# A nanobody against NinG

The binder, a nanobody, covers a patch of the lambda-type NinG protein from Bacteroidota in which short strands and loops lie beside helices. Every structure here is computed, and every verdict on binding is a prediction drawn from the modelled interface, not a measurement.

Target: MEASIIRHYHNKSISQLIKLATKYFNNFIRQRGTSGGYFTCISCGRTQSISQLNAGHFYSAGAHAVTRFDEDNTWEQCIRCNLHLHGNLTYYRKGLEQKIGLNRLRKLDEKIAMSRHTHFRWDRFSLIEIIERYKSKVL

Starting nanobody: QVQLVESGGGLVRTGGSLRLSCAASGSIFSFFYMKWYRQAPGLQREWIATIARNGFTNYASSVEGRFTGSRENEETVYLYLNNLEPEDTAVYYCEVWSSDDNRHYWGQGTQVTVSS

Folding the sequences together gives this model.
Amino acid sequence: MEASIIRHYHNKSISQLIKLATKYFNNFIRQRGTSGGYFTCISCGRTQSISQLNAGHFYSAGAHAVTRFDEDNTWEQCIRCNLHLHGNLTYYRKGLEQKIGLNRLRKLDEKIAMSRHTHFRWDRFSLIEIIERYKSKVL
Amino acid sequence: QVQLVESGGGLVRTGGSLRLSCAASGSIFSFFYMKWYRQAPGLQREWIATIARNGFTNYASSVEGRFTGSRENEETVYLYLNNLEPEDTAVYYCEVWSSDDNRHYWGQGTQVTVSS
Repeated sequence: MEASIIRHYHNKSISQLIKLATKYFNNFIRQRGTSGGYFTCISCGRTQSISQLNAGHFYSAGAHAVTRFDEDNTWEQCIRCNLHLHGNLTYYRKGLEQKIGLNRLRKLDEKIAMSRHTHFRWDRFSLIEIIERYKSKVL
Repeated sequence: QVQLVESGGGLVRTGGSLRLSCAASGSIFSFFYMKWYRQAPGLQREWIATIARNGFTNYASSVEGRFTGSRENEETVYLYLNNLEPEDTAVYYCEVWSSDDNRHYWGQGTQVTVSS
């Protein structure tokens, strides 16, 4: 990664970098899940206008830092399922099986299980790399 | 690459019925939802039906009860249009999302015209 890119983020804290990375990552997830102004919710299976669209995490970002920016862990989800049904996780998992298959879902589960034995934290350079990666994908 | 071909459009009188089909093909082929949209002249494209791999369906309120989607196989879905009205006149498109390349694919569309 070029030194000029690293210097661009010099004055941002880790917390500010996480917030910026989350913005670009979630925008990518929303764009990936949208066609013709609509999306189909990963958990309830209903197709809805993008006004109802969240980037929903299967393993929550607050509880599982290691999967916060994992593309297999994050899919299009409606506001009702994400907020009012607290992620609707039983049906989310069923949707994941259809989206990524059992092998990738097992790998996601293993990633979480392994992370319980570490003190995983996002570092500055990894966050900048995430920001730059998803910034280019949204445009 | 995924290619989609819609067929079954045509001219029909009010109250009539049509069956549309959407056939997908390509070297790598994965679709979880096949969706139907339509676009009337001068209007934005609107979503009308979703058919999931397992056969689950959901519909826009404008067509619910009149239109029925079904899956023939992994590559082909149908849309049965019943009790057609002049307001149903549009080009009908199918759309899929491919997990292999994270792209949405559209067919060329099939014209449905409903006369009074």

Numbering is sequential along each chain rather than by an antibody scheme. Each step makes substitutions in the incumbent, the best binder so far, and is compared with it.

## CDR1, CDR3 and their neighbours

Problem 1. Binder E95 hydrogen-bonds to target S35, and binder W97 rests against target W75 and K99. State whether E95A with W97Y is predicted to favour binding.

Solution. It is strongly unfavourable, and no reliable pose emerges. Alanine cannot make the bond to S35, a plausible cause, though tyrosine may share the blame.

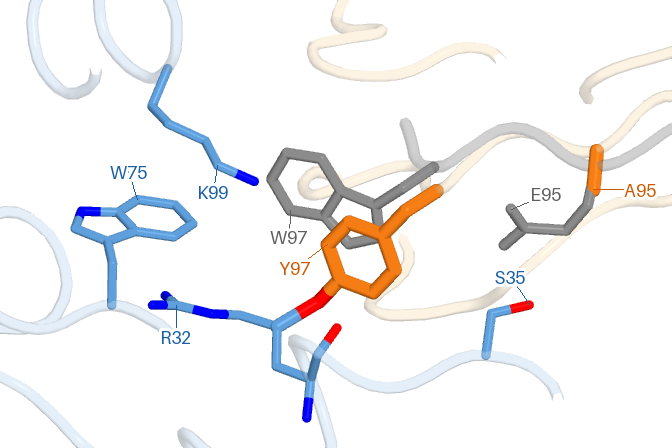
W97Y and E95A by target R32, S35, W75 and K99, with old side chains gray, new ones orange and target residues blue. In every panel, a dashed line is a polar contact in that particular model; the description keeps to bonds found in a majority of the models.

Problem 2. Binder F32 lies against target Q98 and K99, F56 grazes target C44 and G45, and W97 meets target W75 and K99. Does the F32Y, F56R, W97F variant lose predicted affinity?

Solution. No, it gains greatly and becomes the incumbent. Y32 meets target G95 and Q98, R56 only brushes target C44, and F97 adds target R32. Binder R53 and S99 gain hydrogen bonds to target Q98 and K99 respectively. The smaller ring at 97 may let the binder settle against the helices, but no substitution is isolated.

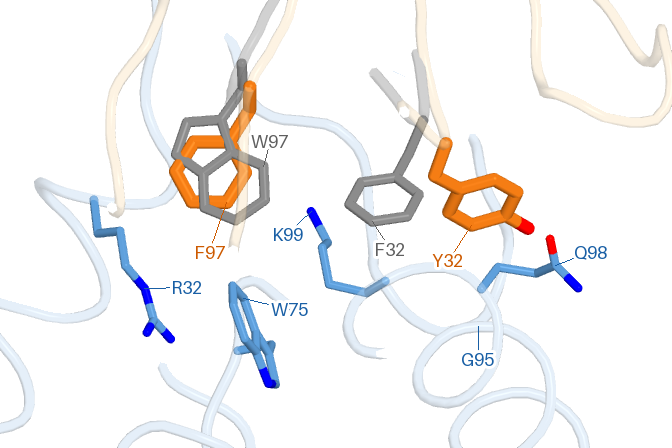
W97F and F32Y by target R32, W75, G95, Q98 and K99.

Problem 3. Binder Y32 contacts target G95 and Q98, D100 forms a salt bridge with target R104, and N102 touches target R32 and bonds to E71. What do Y32N, D100S and N102K do to predicted affinity?

Solution. They reduce it sharply. The binder adopts another pose, with none of the new residues in lasting contact. Losing the polar links from CDR3 may contribute.

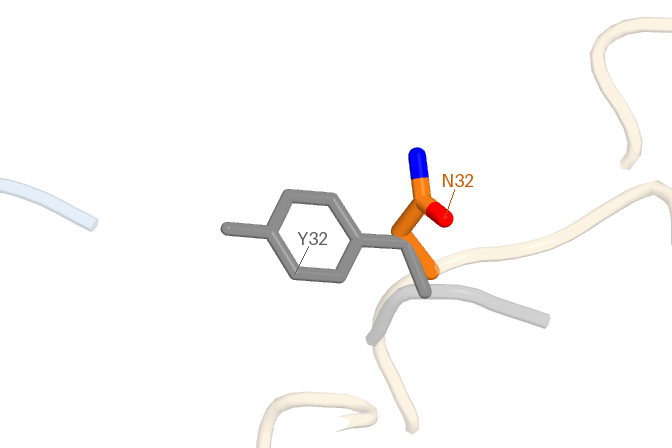
Y32N, with the old binder laid onto the new pose and no target residue near enough to draw.

Problem 4. Binder Y32 again meets target G95 and Q98. Binder N58 bonds to the backbone of target G45 and T47, and S99 to target K99 and R104. Are Y32N, N58Q and S99T together expected to be favourable or unfavourable?

Solution. Neither; they look neutral, and the incumbent stays. N32 only skims target Q98, and the binder's D100 salt bridge goes. However, Q58 bonds to both backbone and side chain of target T47, and T99 keeps serine's bonds while adding packing, which may compensate. Y32N alone is thus unlikely to explain step 3.

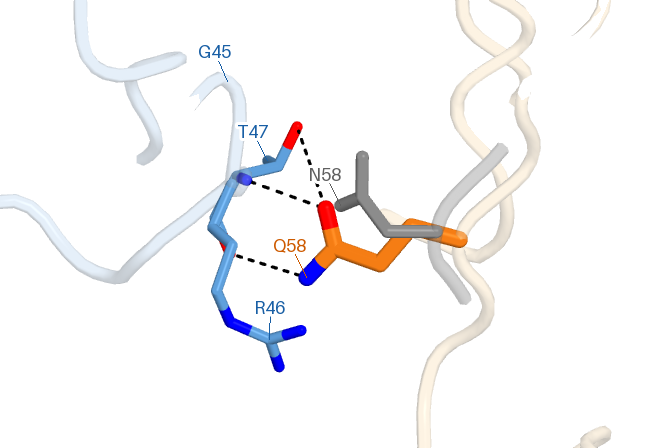
N58Q by target G45, R46 and T47.

Problem 5. Binder Y32 lies by target G95 and Q98, while Y33 leans on target T40 and K35 hydrogen-bonds to it. Does the Y32S, Y33I, K35G variant lose modelled affinity?

Solution. Yes, a great deal. S32 and I33 still reach target Q98 and T40, but G35 makes no lasting contact, and binder R53 loses its bonds to Q98. Shrinking three side chains probably leaves this face underfilled.

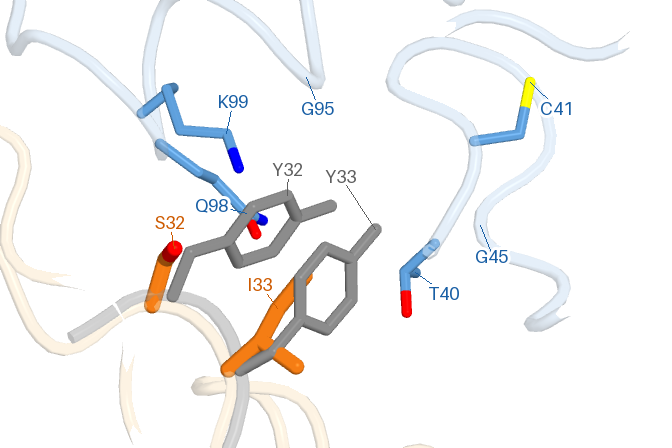
Y32S and Y33I by target T40, C41, G45, G95, Q98 and K99.

Problem 6. Binder K35 bonds to target T40, S99 to target K99 and R104, and H104 to the backbone of target R32 and T34. How do K35F, S99Q and H104T affect predicted affinity?

Solution. They cut it heavily, leaving no trustworthy pose. Phenylalanine cannot replace lysine's hydrogen bond, and threonine may be too short to stand in for histidine.

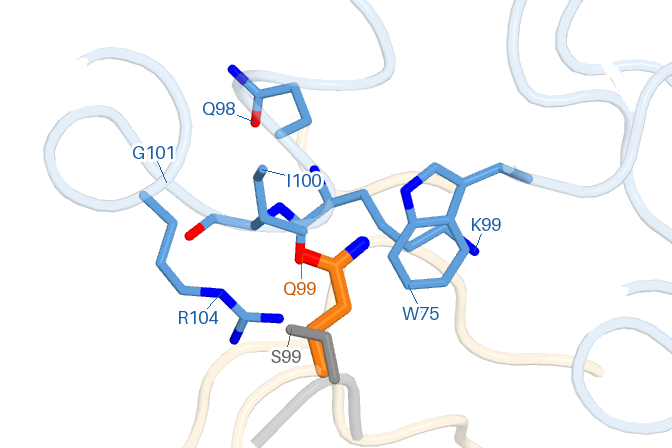
S99Q, laid onto the earlier pose, by target W75, Q98, K99, I100 and R104.

## CDR2 and the rim of the interface

Problem 7. Binder A52 has no lasting target contact, and D100 pairs with target R104. State whether A52L with D100R is predicted to help or hinder binding.

Solution. It helps, and both substitutions enter the incumbent. L52 covers target G45, while R100 scarcely meets target R104. Binder Y32 now rests on target I42 and bonds to the backbone of C41 and I42. Leucine plausibly fills space over the glycine and steadies the tyrosine, outweighing the lost salt bridge.

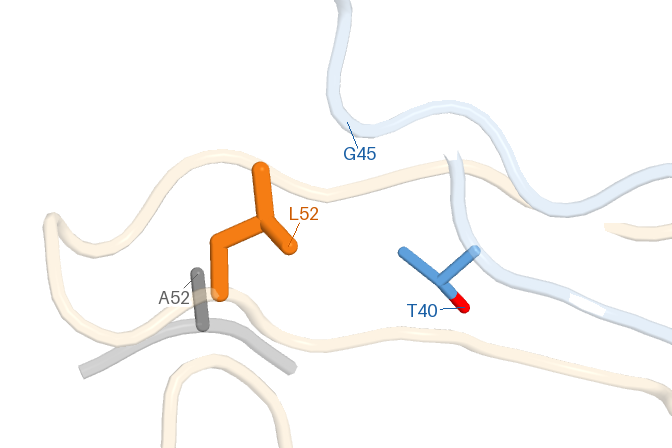
A52L by target T40 and G45.

Problem 8. Binder L52 covers target G45, R56 brushes target C44, and F97 sits against target R32, W75 and K99. Does the L52F, R56F, F97W variant lose predicted affinity?

Solution. Yes. F52 touches target T40 and G45, F56 holds nothing, and W97 keeps the same partners. Binder Y32 loses its hold on target C41 and I42, perhaps because the larger rings shift the fit.

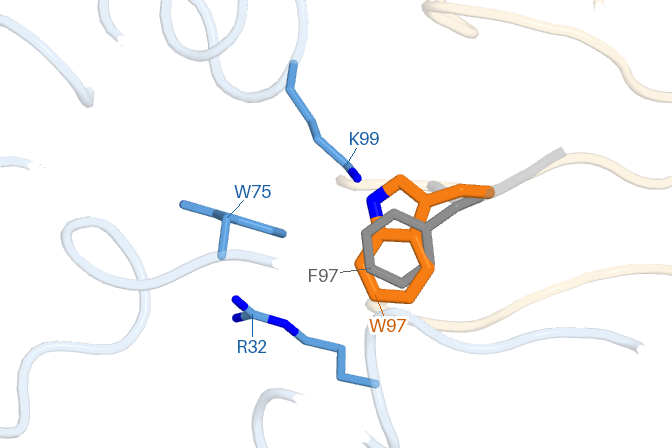
F97W by target R32, W75 and K99.

Problem 9. Binder Y32 bridges target C41 and I42 to the helix bearing Q98, N58 bonds to target G45 and T47, and R100 grazes target R104. What are Y32P, N58T and R100S expected to do to affinity?

Solution. They lower it steeply, and no dependable pose is found. Proline lacks tyrosine's hydroxyl and may distort CDR1, while threonine lacks the amide shared by asparagine and glutamine.

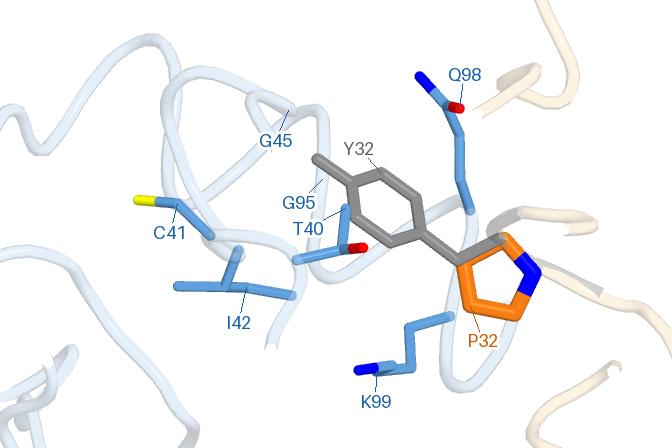
Y32P, laid onto the earlier pose, by target C41, I42, G95, Q98 and K99.

Problem 10. Binder S30 and N54 skim target Q98, and R100 skims target R104. State whether S30Y, N54S and R100K together favour predicted binding.

Solution. They look neutral, so none is kept. Y30 reaches target I100, while S54 and K100 remain marginal. These rim positions seem to contribute little.

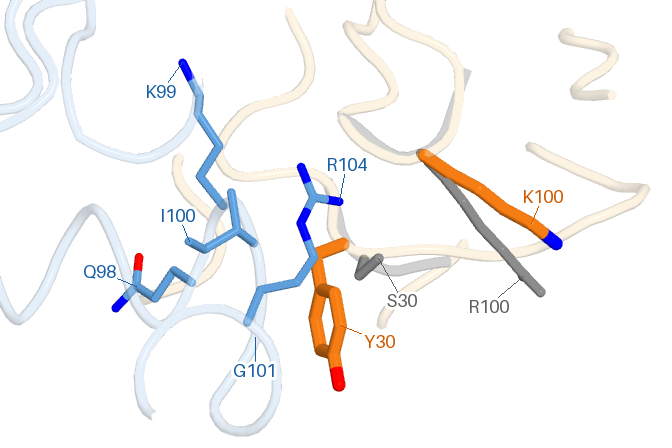
S30Y and R100K by target Q98, K99, I100 and R104.

## The target's strands and helices

Problem 11. Binder Y32 spans from target C41 and I42 to G95, Q98 and K99, and binder S99 bonds to target K99 and R104. Does the Y32R, S99R variant lose computed affinity?

Solution. Yes, severely. The pose changes and neither arginine finds a lasting partner. Long, positive side chains probably suit a site beside target K99 and R104 poorly.

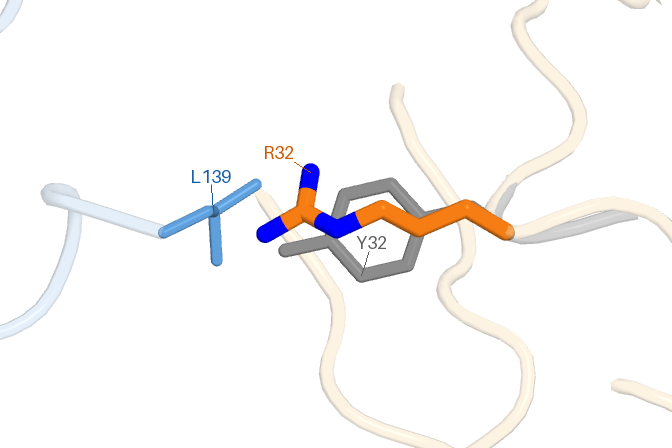
Y32R by target L139, with the old binder laid onto the new pose.

Problem 12. Binder Y32 bonds to the backbone of target C41 and I42, and T50 bonds to target T47. What do Y32I and T50I do to predicted affinity?

Solution. They reduce it greatly. I32 touches target Q98 and K99, and I50 touches target T40, but neither side chain can hydrogen-bond. Binder Y33 and L52 also lose their packing. Nonpolar contact appears a poor replacement for these hydroxyls.

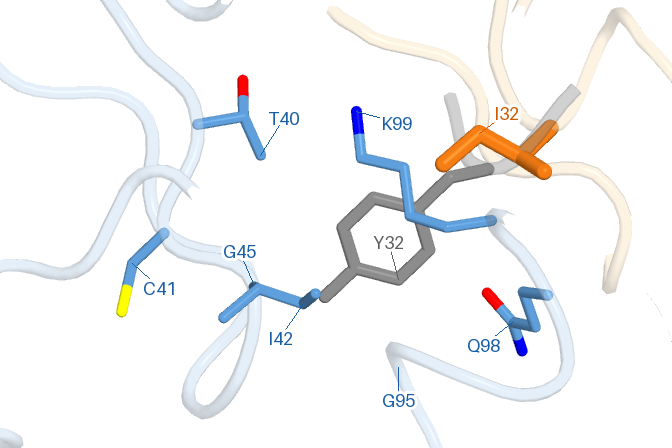
Y32I by target C41, I42, G95, Q98 and K99.

Problem 13. Binder T50 bonds to target T47, E95 bonds to target S35, and N102 lightly touches target R32 and E71. Are T50N, E95H and N102Y together predicted to be favourable?

Solution. No, they are strongly unfavourable. N50 keeps its bond, and Y102 gains packing plus bonds to target D72 and R104. Yet H95 touches target S35 without bonding, and binder Y32 lets go of target C41 and I42. Those losses seem to outweigh the new contacts.

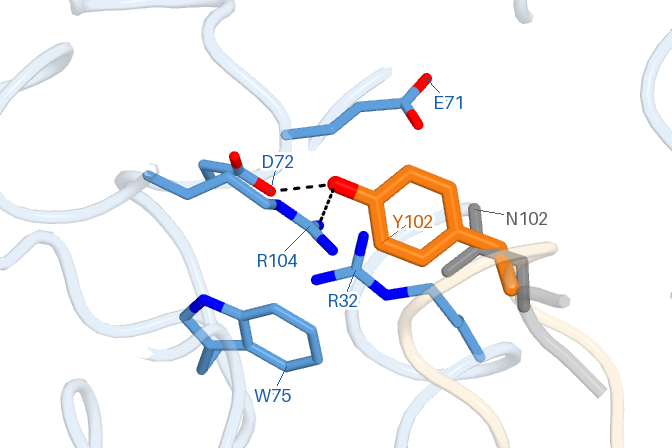
N102Y by target R32, E71, D72, W75 and R104.

Problem 14. Binder S30 and N54 graze target Q98, and Y33 leans on target T40. Does the S30T, Y33E, N54S variant lose predicted affinity?

Solution. Yes. T30 holds nothing and S54 stays marginal. E33 forms a salt bridge with target K99 but sits near the like-charged target E76, and binder Y32 loses its bond to target C41. With the rim looking tolerant in step 10, Y33E is the likeliest cause.

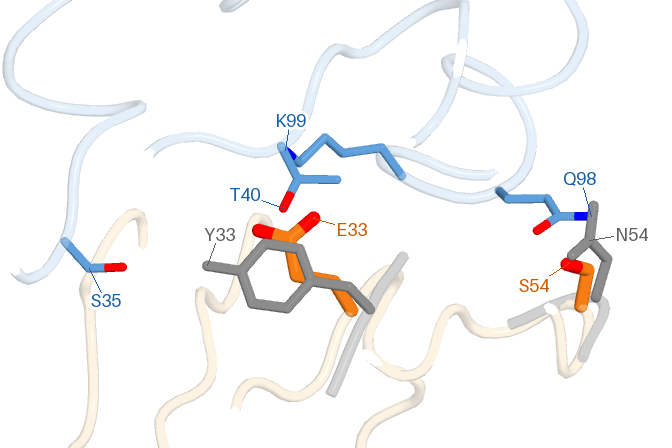
Y33E and N54S by target S35, T40, Q98 and K99.

Problem 15. Binder Y32 links target C41 and I42 with the Q98 helix, Y33 meets target T40, and R56 brushes target C44. How does modelled affinity respond to Y32L, Y33V and R56V?

Solution. It falls. L32 and V56 have no lasting partners, and V33 hardly reaches target T40. Shorter aliphatic side chains apparently cannot span the gap that the tyrosines fill.

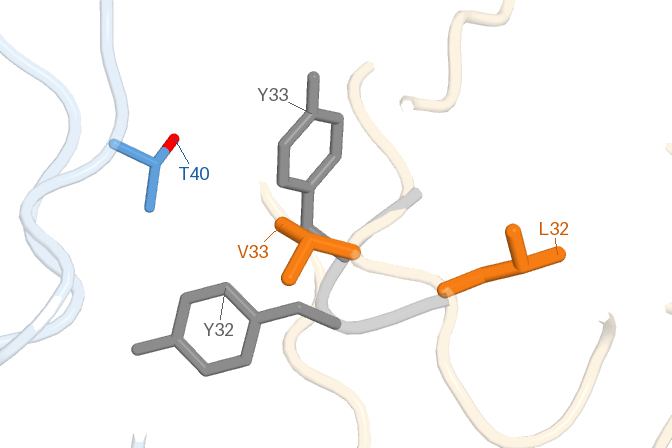
Y32L and Y33V by target T40, with the old binder laid onto the new pose.

Problem 16. Binder N58 bonds to the backbone of target G45 and T47, H104 to that of target R32 and T34, and N102 grazes target R32 and E71. State whether N58K, N102L and H104D together favour predicted binding.

Solution. They are highly unfavourable, yielding no credible pose. Both backbone-binding side chains are replaced, and lysine brings positive charge near target R46; either could be responsible.

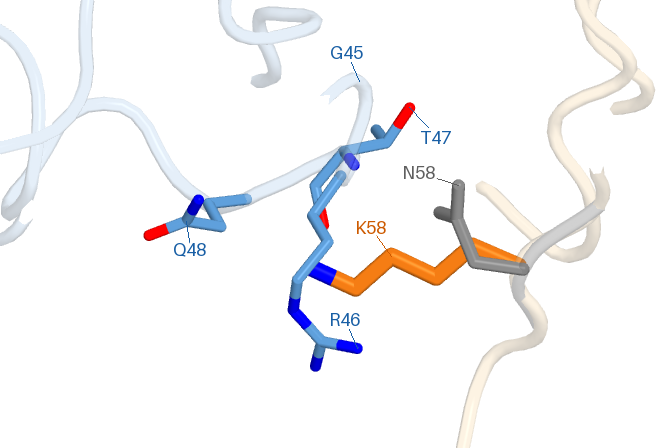
N58K, laid onto the earlier pose, by target G45, R46, T47 and Q48.

Problem 17. Binder L52 covers target G45, N54 skims target Q98, and R56 skims target C44. Does the L52A, N54S, R56F variant lose predicted affinity?

Solution. Yes. A52 and S54 make no lasting contact, and although F56 meets target G45, binder Y32 again releases target C41 and I42. Together with steps 7 and 8, this suggests that leucine at 52 helps position the tyrosine.

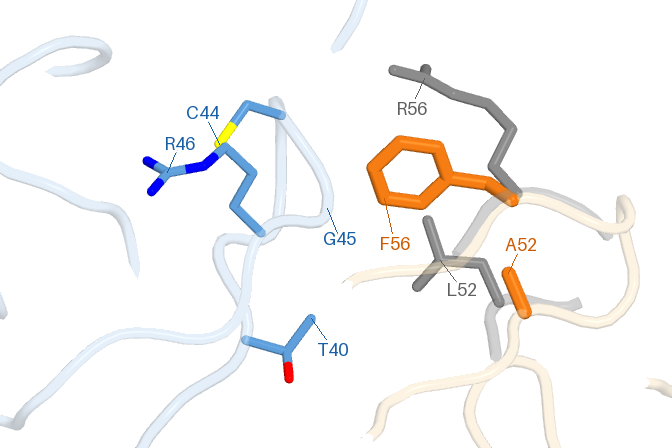
R56F and L52A by target T40, C44, G45 and R46.

## The whole interface

The best design is the incumbent from step 7, carrying F32Y, A52L, F56R, W97F and D100R. It has a confidently modelled interface and is predicted to bind far better than the start.

Final nanobody: QVQLVESGGGLVRTGGSLRLSCAASGSIFSFYYMKWYRQAPGLQREWIATILRNGRTNYASSVEGRFTGSRENEETVYLYLNNLEPEDTAVYYCEVFSSRDNRHYWGQGTQVTVSS

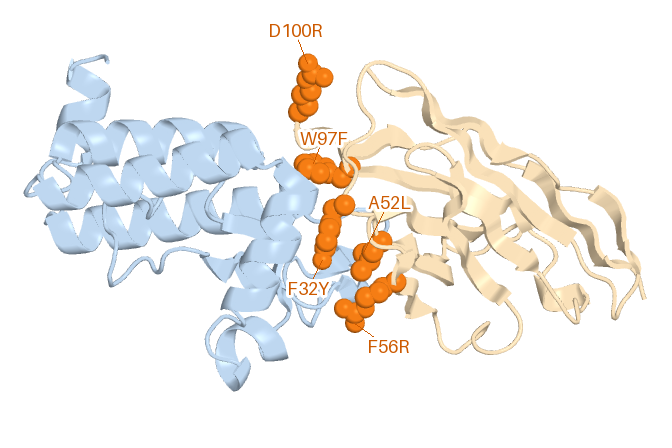
The final complex, target pale blue and binder pale orange, with side chains that differ from the start as orange spheres.

The predictions favour a binder that joins the target's strands and loops to its helices. Binder Y32 does so with its ring and hydroxyl, apparently supported by leucine at 52. The preferred design also has an aromatic at 33, phenylalanine at 97 against target R32, W75 and K99, and a small hydroxyl side chain at 99. Framework Y37, W47 and W106 complete the surface.

They also favour keeping the binder's hydrogen bonds: K35 to target T40, T50 and an amide at 58 to target T47, R53 to target Q98, E95 to target S35, and H104 to the backbone of target R32 and T34. Binder positions 30, 54 and 100 look more forgiving. Because substitutions come in groups, all these preferences are inferences. They argue against long side chains at 99, an acid at 33, nonpolar replacements for bonding residues, and new rim contacts bought at the expense of central ones.